Interviewer: The target is an alpha/beta hydrolase from Legionellales: MGILEGLKFFEGGSLMGAFPQAKQTSGVIKGPSGDLEMLTTFPVQPALHYVAVICHPHPLYQGTMHNKVVTTLAKSVMPQLPTVRFNFRGVMGSAGDYGDGIGEQDDLNAVLDWVKQALPTHQLLLMGFSFGGYVAASVANKRHDIHHLITVAPALRLGHFNQFTDVSCPWLVVYGDQDDVVSVEGLQSLVDNPPVKTLRGNKLVDAGHFFHGRLLDLQQCVVNEVADHVDGFIV

The starting minibinder is: SIEAELKEIQRALMAEAERQGGDPDEAIELFEEVRDQIADLAAKIYVAQLAGDEALAREYLEQVKEKAEEFMQ

Modelled complex:
């Protein structure tokens, strides 16, 4: 017994100042509401100075850093880039309680600050799925050190995406035309009338919210986007 | 509330995954596999609640419970 009592599904130690060099490492960092569980990966042959940070879907509706879309986003880049997945407050072994999409922005900021300290020469590639897409975009709108933003089926109802006018990096919005969780019409409108000229859309035909049967196409979309913006990244 | 019931289901799934798994990594994989199987239903609960359709949200919640019970048997 004890997994639930310990909040230690991952018995990894505190990740202090250095980014783990192992292929995969479980650990925690101090977040604003206590420990945040993290999963880091490091490429066998590191050559690029970018690091991907990936936000998971809605905490109250079974979202975790192990979500299949989140895992696909990480797998898209982990052969060539360090990656970070983490659990928002109140998810699995992460401390605290659901923060209504606001506290989760503070969690992401803590993760990003840790990554910059641990990999000070690396550029931040920020990604998020659904709820995590909203959190990622909200944070990118307030920070100046995000070099690339990719949001997948972002949860438009959580915020006013048309007001994210301070996102200054390339921003890709990926979505399926059969999405029955987020408004396809709303996503199309966002892409057609973007708050910033650096926002581009990519609509996958015959794909739903979770990209069932289309995860490899989603992966290819992300690989192509990163290759277009990260010198040396190989398709 | 539906959110409280979903959280209790998550706790129950974590406990059962621990019992079935041989170590923490196996338990995590089992837990996330069952949550992946119910992810569409959980999203449908969310959409139903945004539409104010409590009855529909409850129908999907019952389907989440059925999937969770299948895992716990």
């Amino acid at each position: 017994m004890g997994i639930l009592e310990g909040l230690k599904f991952f018995e990894g130690g505190s990740l202090m100042g250095a980014f783990p060099q192992a292929k995969q490492t479980s650990g925690v960092i101090k977040g604003p509401s206590g420990d945040l569980e993290m999963l880091t990966t490091f490429p066998v042959q590191p050559a690029l100075h970018y690091v991907a940070v990936i936000c998971h879907p809605h905490p109250l509706y079974q979202g975790t850093m192990h979500n299949k879309v989140v895992t696909t986003l990480a797998k898209s880049v982990m052969p060539q880039l360090p990656t970070v997945r983490f659990n928002f407050r109140g998810v699995m072994g992460s401390a605290g309680d659901y923060g209504d999409g606001i506290g989760e922005q503070d969690d992401l900021n803590a993760v990003l600050d840790w990554v910059k300290q641990a990999l000070p020469t690396h550029q931040l590639l920020l990604m998020g799925f659904s709820f995590g897409g909203y959190v990622a975009a909200s944070v990118a709108n307030k920070r100046h050190d995000i070099h690339h933003l990719i949001t997948v089926a972002p949860a438009l109802r959580l915020g006013h995406f048309n007001q994210f006018t301070d996102v200054s990096c390339p921003w890709l919005v990926v979505y399926g035309d059969q999405d029955d969780v987020v408004s396809v019409e709303g996503l199309q409108s966002l892409v057609d009338n973007p708050p910033v000229k650096t926002l581009r859309g990519n609509k996958l035909v015959d794909a739903g919210h979770f990209f069932h049967g289309r995860l490899l196409d989603l992966q290819q979309c992300v690989v192509n986007e990163v290759a277009d913006h990260v010198d040396g990244f190989i398709v | 509330s539906i959110e409280a019931e979903l959280k209790e289901i998550q706790r129950a799934l974590m406990a059962e995954a621990e019992r079935q798994g041989g170590d923490p990594d196996e338990a995590i994989e089992l837990f996330e596999e069952v949550r992946d199987q119910i992810a569409d239903l959980a999203a449908k609960i969310y959409v139903a609640q945004l539409a104010g359709d409590e009855a529909l949200a409850r129908e999907y919640l019952e389907q989440v419970k059925e999937k969770a019970e299948e895992f716990m048997q």

Designer: All structures and binding outcomes here are computer predictions, not measurements.

Interviewer: The first trial makes E3R and A43L in the binder. E3 rests on target L60, and A43 on target V181 and F210. Is this likely to harm binding?

Designer: Yes, likely very harmful. No reliable pose emerges, so the new contacts are unknown. Leucine may crowd a snug site, or the charge reversal may be responsible. The starting design remains the baseline.

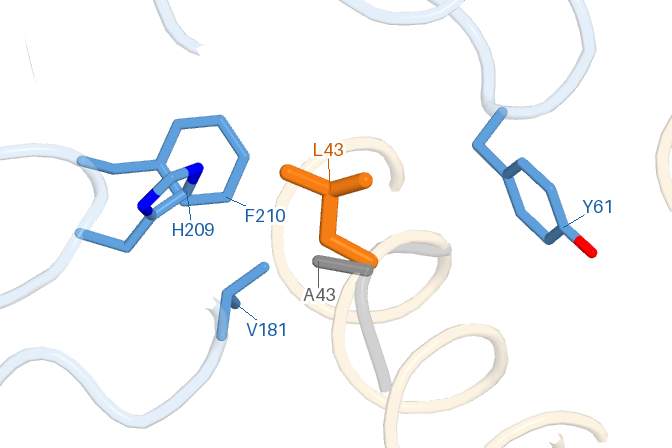
A43L near target Y61, V181, H209 and F210, with the old side chain gray, the new one orange and target residues blue. Here and below, any dashes link polar atoms that lie close in one sampled model; a bond that most other predictions lack is treated as absent in the text.

Interviewer: Next come F31W and I38V. F31 lies against target M92, and I38 against target Q62. How is the favourability of binding affected?

Designer: It is predicted to fall sharply, so neither stays. W31 meets target L4 instead, and V38 hardly reaches Q62. The larger ring may fit poorly, or the shorter valine may leave a gap.

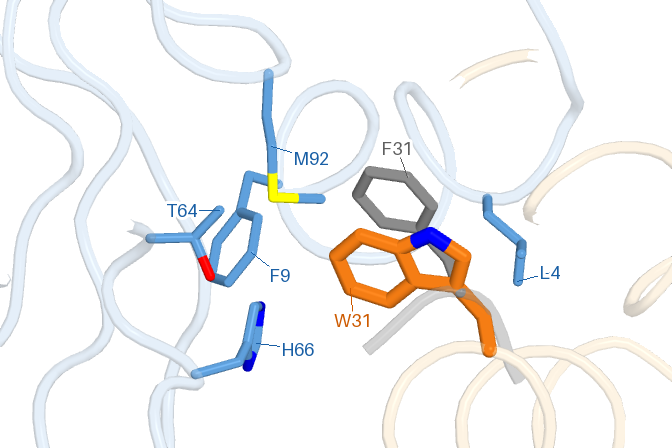
F31W with target L4, F9, T64, H66 and M92.

Interviewer: Take E18M and I45L. E18 grazes target G2, I3 and L4, while I45 sits on target Y61. Improvement or liability?

Designer: A predicted liability, so both are dropped. M18 reaches target L7, L45 keeps Y61, and binder R11 gains target L4, but binder A42 loses target Q62. Leucine's different branching might disturb that neighbouring fit.

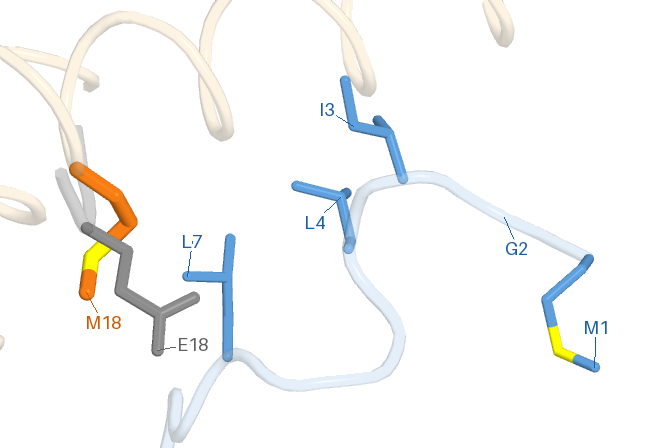
E18M with target M1, G2, I3, L4 and L7.

Interviewer: Now I9V and A39D. I9 has no lasting target contact, and A39 touches target F210. Does this variant retain less affinity than the baseline?

Designer: No, it is predicted to hold more, and becomes the baseline. V9 makes no stable contact either, and D39 stays on F210. Binder K7 gains a hydrogen bond to target G90's backbone, and binder Y46 picks up target V181 as A43 loses it. Slight reseating may help, but neither change can be credited alone.

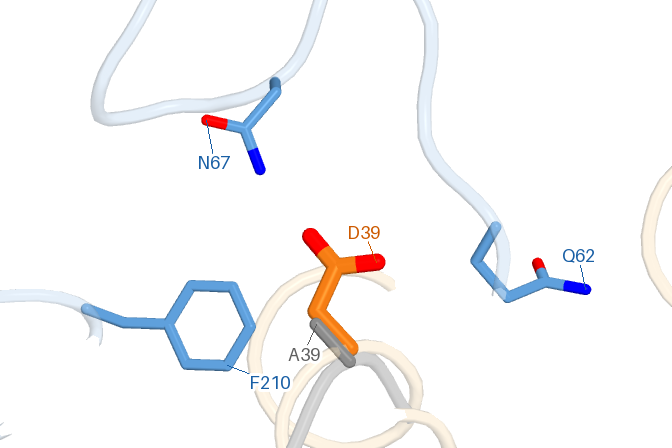
A39D with target Q62, N67 and F210.

Interviewer: Rate E18V with V47W. In this baseline, E18 contacts target L4, and V47 contacts target V181.

Designer: Very harmful, most likely, and not kept. V18 loses steady contact, while W47 spreads over target D180 and V181. The binder shifts, and its M14 leaves target M92. Tryptophan may be too bulky here, though shortening residue 18 could also matter.

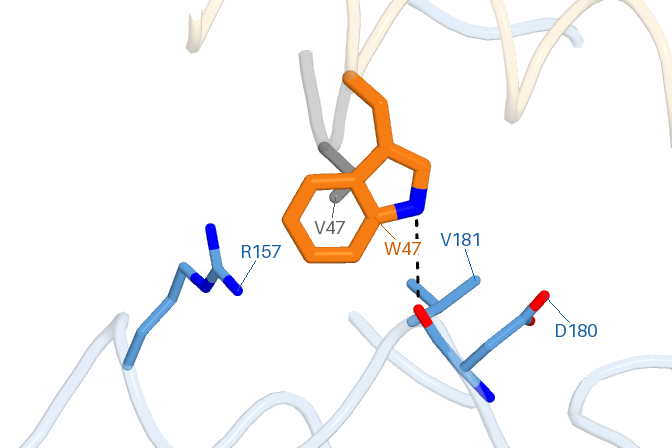
V47W with target R157, D180 and V181.

Interviewer: What about D36S and D39S? D36 touches target H212 and forms a salt bridge with target K68, and D39 lies on F210. Are they likely to be harmful?

Designer: Yes, likely harmful, so the aspartates stay. The serines still touch K68 and F210, but the salt bridge is gone and the binder moves. Despite new packing on target H66 and M92, hydrogen bonds from binder E3 to target Y61 and from K7 to G90 disappear. Small, neutral serines may anchor this stretch less well.

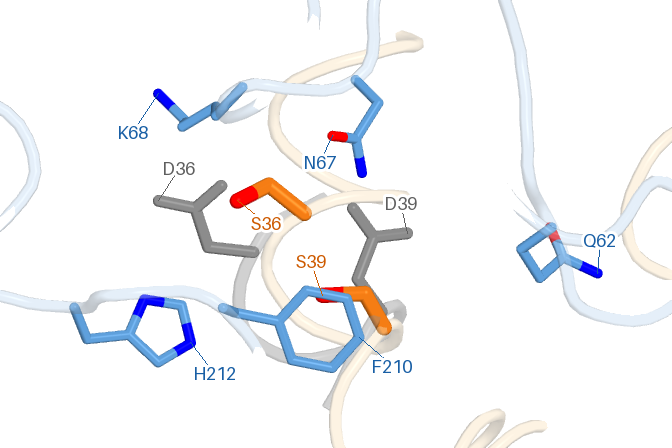
D36S and D39S with target Q62, N67, K68, F210 and H212.

Interviewer: The next trial pairs Q10H with Y46F. Q10 brushes target Q62, T64 and M92, and Y46 packs against target Y61 and V181. What happens to favourability?

Designer: It drops steeply in the prediction, and both are discarded. H10 hydrogen-bonds to Q62, while F46 sits on target H58 and Y61. Binder K7, M14 and D39 lose their holds on target G90, M92 and F210. Either the new histidine or the missing hydroxyl could be unsettling the wider interface.

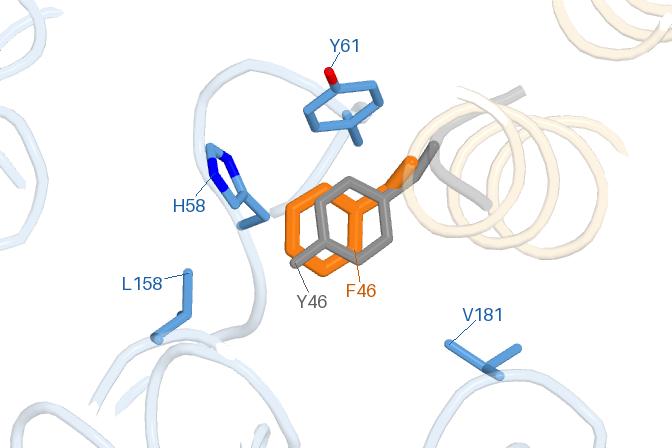
Y46F with target H58, Y61, L158 and V181.

Interviewer: Consider I38H and Q49D. I38 rests on target Q62, and Q49 both packs against and hydrogen-bonds to target Y61. Do they improve binding, or are they a liability?

Designer: A large predicted liability, leaving the baseline unchanged. H38 only skims Q62. D49 keeps both interactions with Y61, but the pose shifts and binder E3 loses its bond to that tyrosine. Histidine may pack less well, or the shorter aspartate may pull the helix out of place.

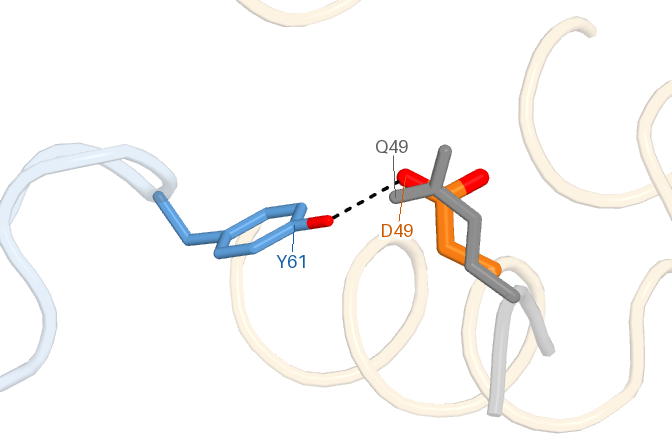
Q49D with target Y61.

Interviewer: Then A27E and R35D. A27 grazes target I3, while R35 lies on target H66 and hydrogen-bonds to its backbone. Does this variant retain less affinity?

Designer: No, its predicted affinity is about the same, and the baseline stands. E27 brushes target L4, and D35 only skims target G2 and I3. The arginine's hold on H66 seems dispensable, unless the two changes offset each other.

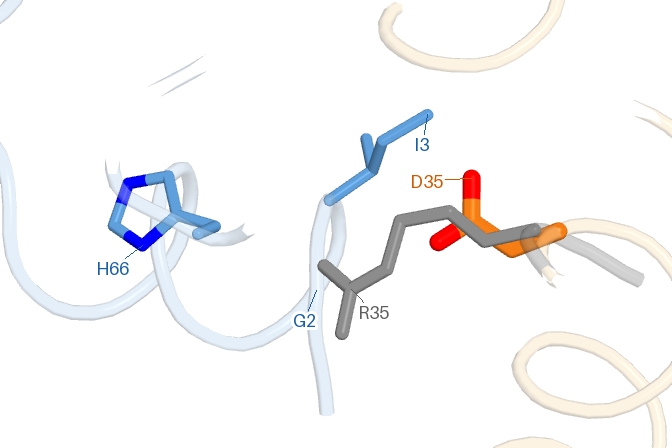
R35D with target G2, I3 and H66.

Interviewer: Rate R35N alone, replacing that same arginine on target H66.

Designer: Beneficial, most likely, and it joins the baseline. N35 just brushes target Q62. Binder K7 loses its G90 bond, but binder E18 now packs against target L7 and K8 and hydrogen-bonds to K8's backbone. Removing the long arginine may let the target's N-terminal loop settle. Aspartate shortens it too, but its charge or the accompanying A27E could have masked a gain.

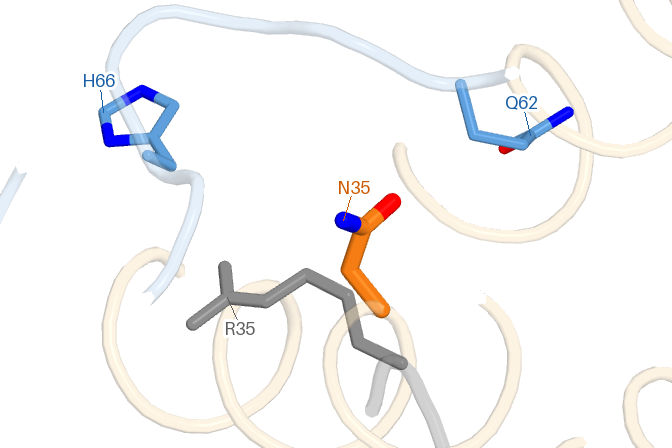
R35N with target Q62 and H66.

Interviewer: Next are G21A and V34I. G21, in a binder loop, grazes target K8, and V34 has no persistent target contact. Is this likely to be harmful?

Designer: No, likely neutral, and neither is adopted. A21 skims target F9, I34 makes no steady contact, and binder Y46 gains target H58. Both positions seem too peripheral for an extra carbon to matter.

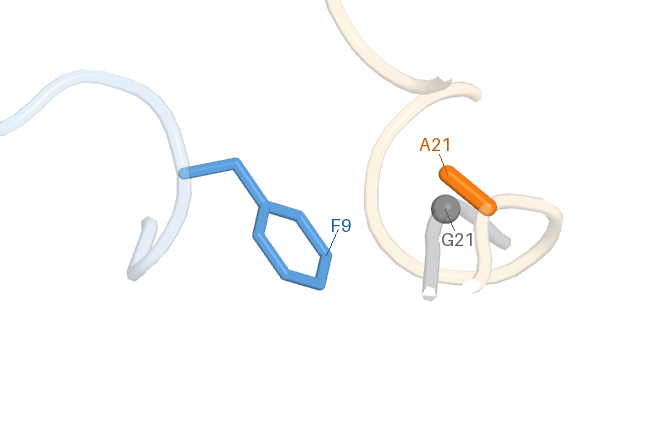
G21A with target F9.

Interviewer: Now Q10H with L50E. Q10 lightly touches target Q62, G63 and T64, while L50 has no steady partner in this baseline. How does favourability respond?

Designer: It is predicted to go down, so neither carries forward. H10 packs on and hydrogen-bonds to Q62, but E50 scarcely reaches target R157. Binder E32 gains a salt bridge to target K68, while binder E3 and L6 lose their hydrogen bonds to Y61 and Q62. Those losses may outweigh the gains.

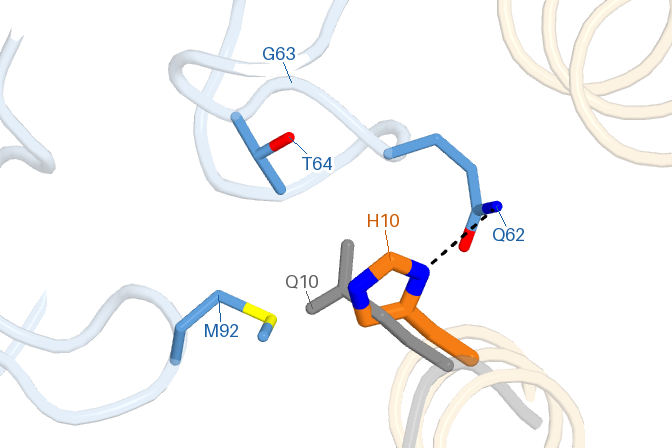
Q10H with target Q62, G63, T64 and M92.

Interviewer: Take K7R and A42S. K7 now only brushes target G90, and A42 nestles against target Y61 and Q62. Improvement or liability?

Designer: A severe liability in the prediction, so both are dropped. R7 hydrogen-bonds to target P59's backbone, S42 keeps Q62 but loses Y61, and binder M14 and E18 come off target L7. A hydroxyl may suit that close packing poorly, or arginine may reposition the first helix.

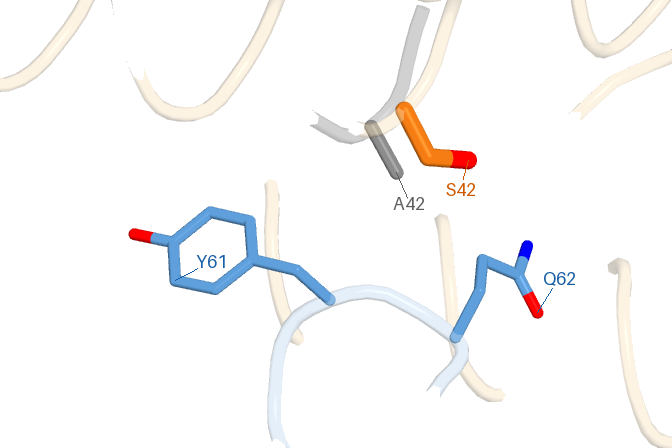
A42S with target Y61 and Q62.

Interviewer: What about Q10F and Q49D? Q10 grazes target Q62, G63 and T64, and Q49 hydrogen-bonds to target Y61. Does this variant retain less affinity?

Designer: Yes, far less is predicted, and the baseline holds. F10 packs on Q62 and D49 keeps the Y61 bond, but binder E3 and L6 lose Y61, and L6 loses its backbone bond to Q62. A ring at 10 may pry the first helix off this loop. Q49D is also suspect, though it has never appeared alone.

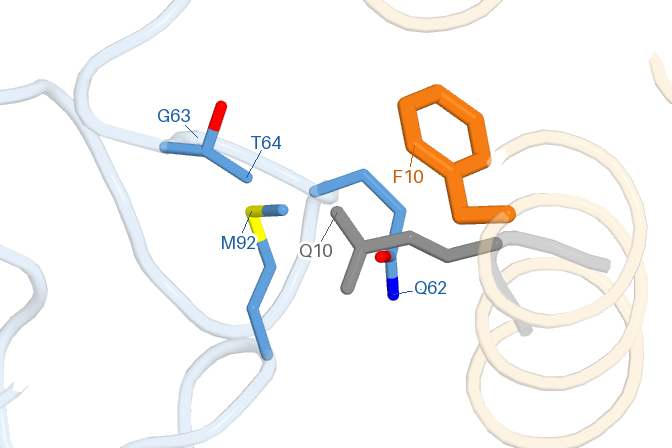
Q10F with target Q62, G63, T64 and M92.

Interviewer: Rate Q10H by itself, starting from those same light contacts with target Q62, G63 and T64.

Designer: Harmful, most likely, so glutamine stays. H10 packs against Q62 and hydrogen-bonds to it, while binder E3 loses its bond to Y61. Every variant with a ring here fares worse, which suggests this spot needs a slimmer, flexible side chain.

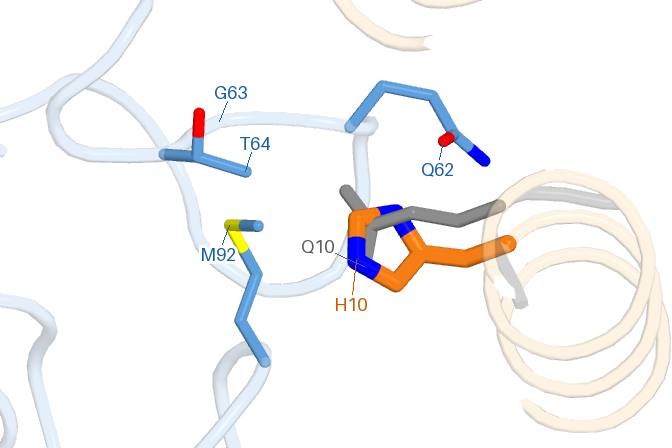
Q10H with target Q62, G63, T64 and M92.

Interviewer: Now D25Q and D36Y. D25 grazes target Q24, and D36 rests against target K68. Is this likely to harm binding?

Designer: No, likely beneficial, and both are kept. Q25 hydrogen-bonds to Q24. Y36 packs against target K68, F210, H212 and L215 and hydrogen-bonds to the backbone of target F210, F211 and H212. Binder E32 leaves target H66 for a salt bridge with K68 and a hydrogen bond to target T71. Tyrosine plausibly fills space that aspartate and serine cannot, though Q25 may share the credit.

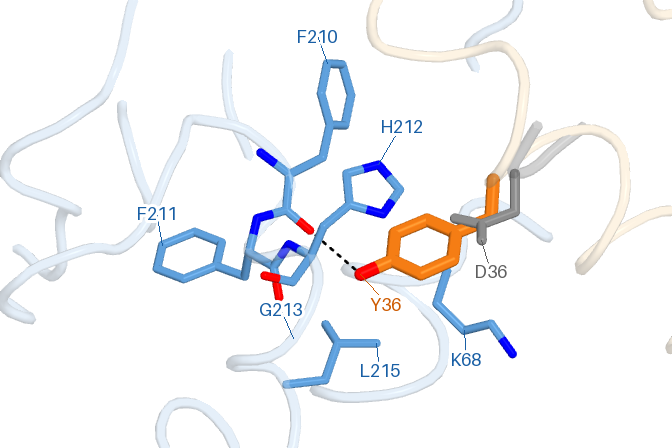
D36Y with target K68, F210, F211, H212, G213 and L215.

Interviewer: Which design is best overall?

Designer: That last one, carrying I9V, D25Q, R35N, D36Y and A39D. It is predicted to bind far better than the start, with a confidently modelled interface: SIEAELKEVQRALMAEAERQGGDPQEAIELFEEVNYQIDDLAAKIYVAQLAGDEALAREYLEQVKEKAEEFMQ

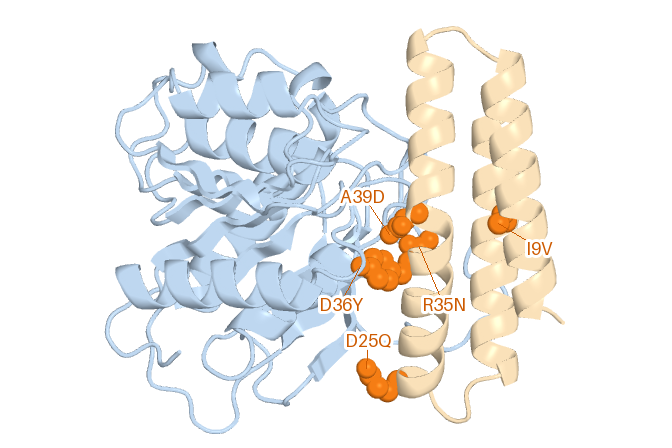
The final complex, with the target pale blue, the binder pale orange and side chains that differ from the start as orange spheres.

Interviewer: What does this target want from a binder?

Designer: The predictions favor a close fit around target Y61 and Q62. Binder E3 and Q49 supply polar groups for Y61, while L6, I38, A42, I45 and Y46 provide nonpolar or aromatic packing on that loop.

Around target F210 and H212, they favor tyrosine at binder 36, aspartates at 39 and 40, and a small A43, with V47 against nearby target V181. Acidic binder E32 and E33 pair with target K68. Binder M14 and E18 hold the target's N-terminal loop, helped apparently by a short, neutral asparagine at 35.

The clearest thing to avoid is a ring at binder 10. Extra bulk at 31, 43 or 47, serine at 42 and aspartate at 49 also look risky, though each appears only alongside another change. Above all, the predictions favor preserving the bonds around Y61 and Q62, since new contacts repeatedly fail to make up for losing them.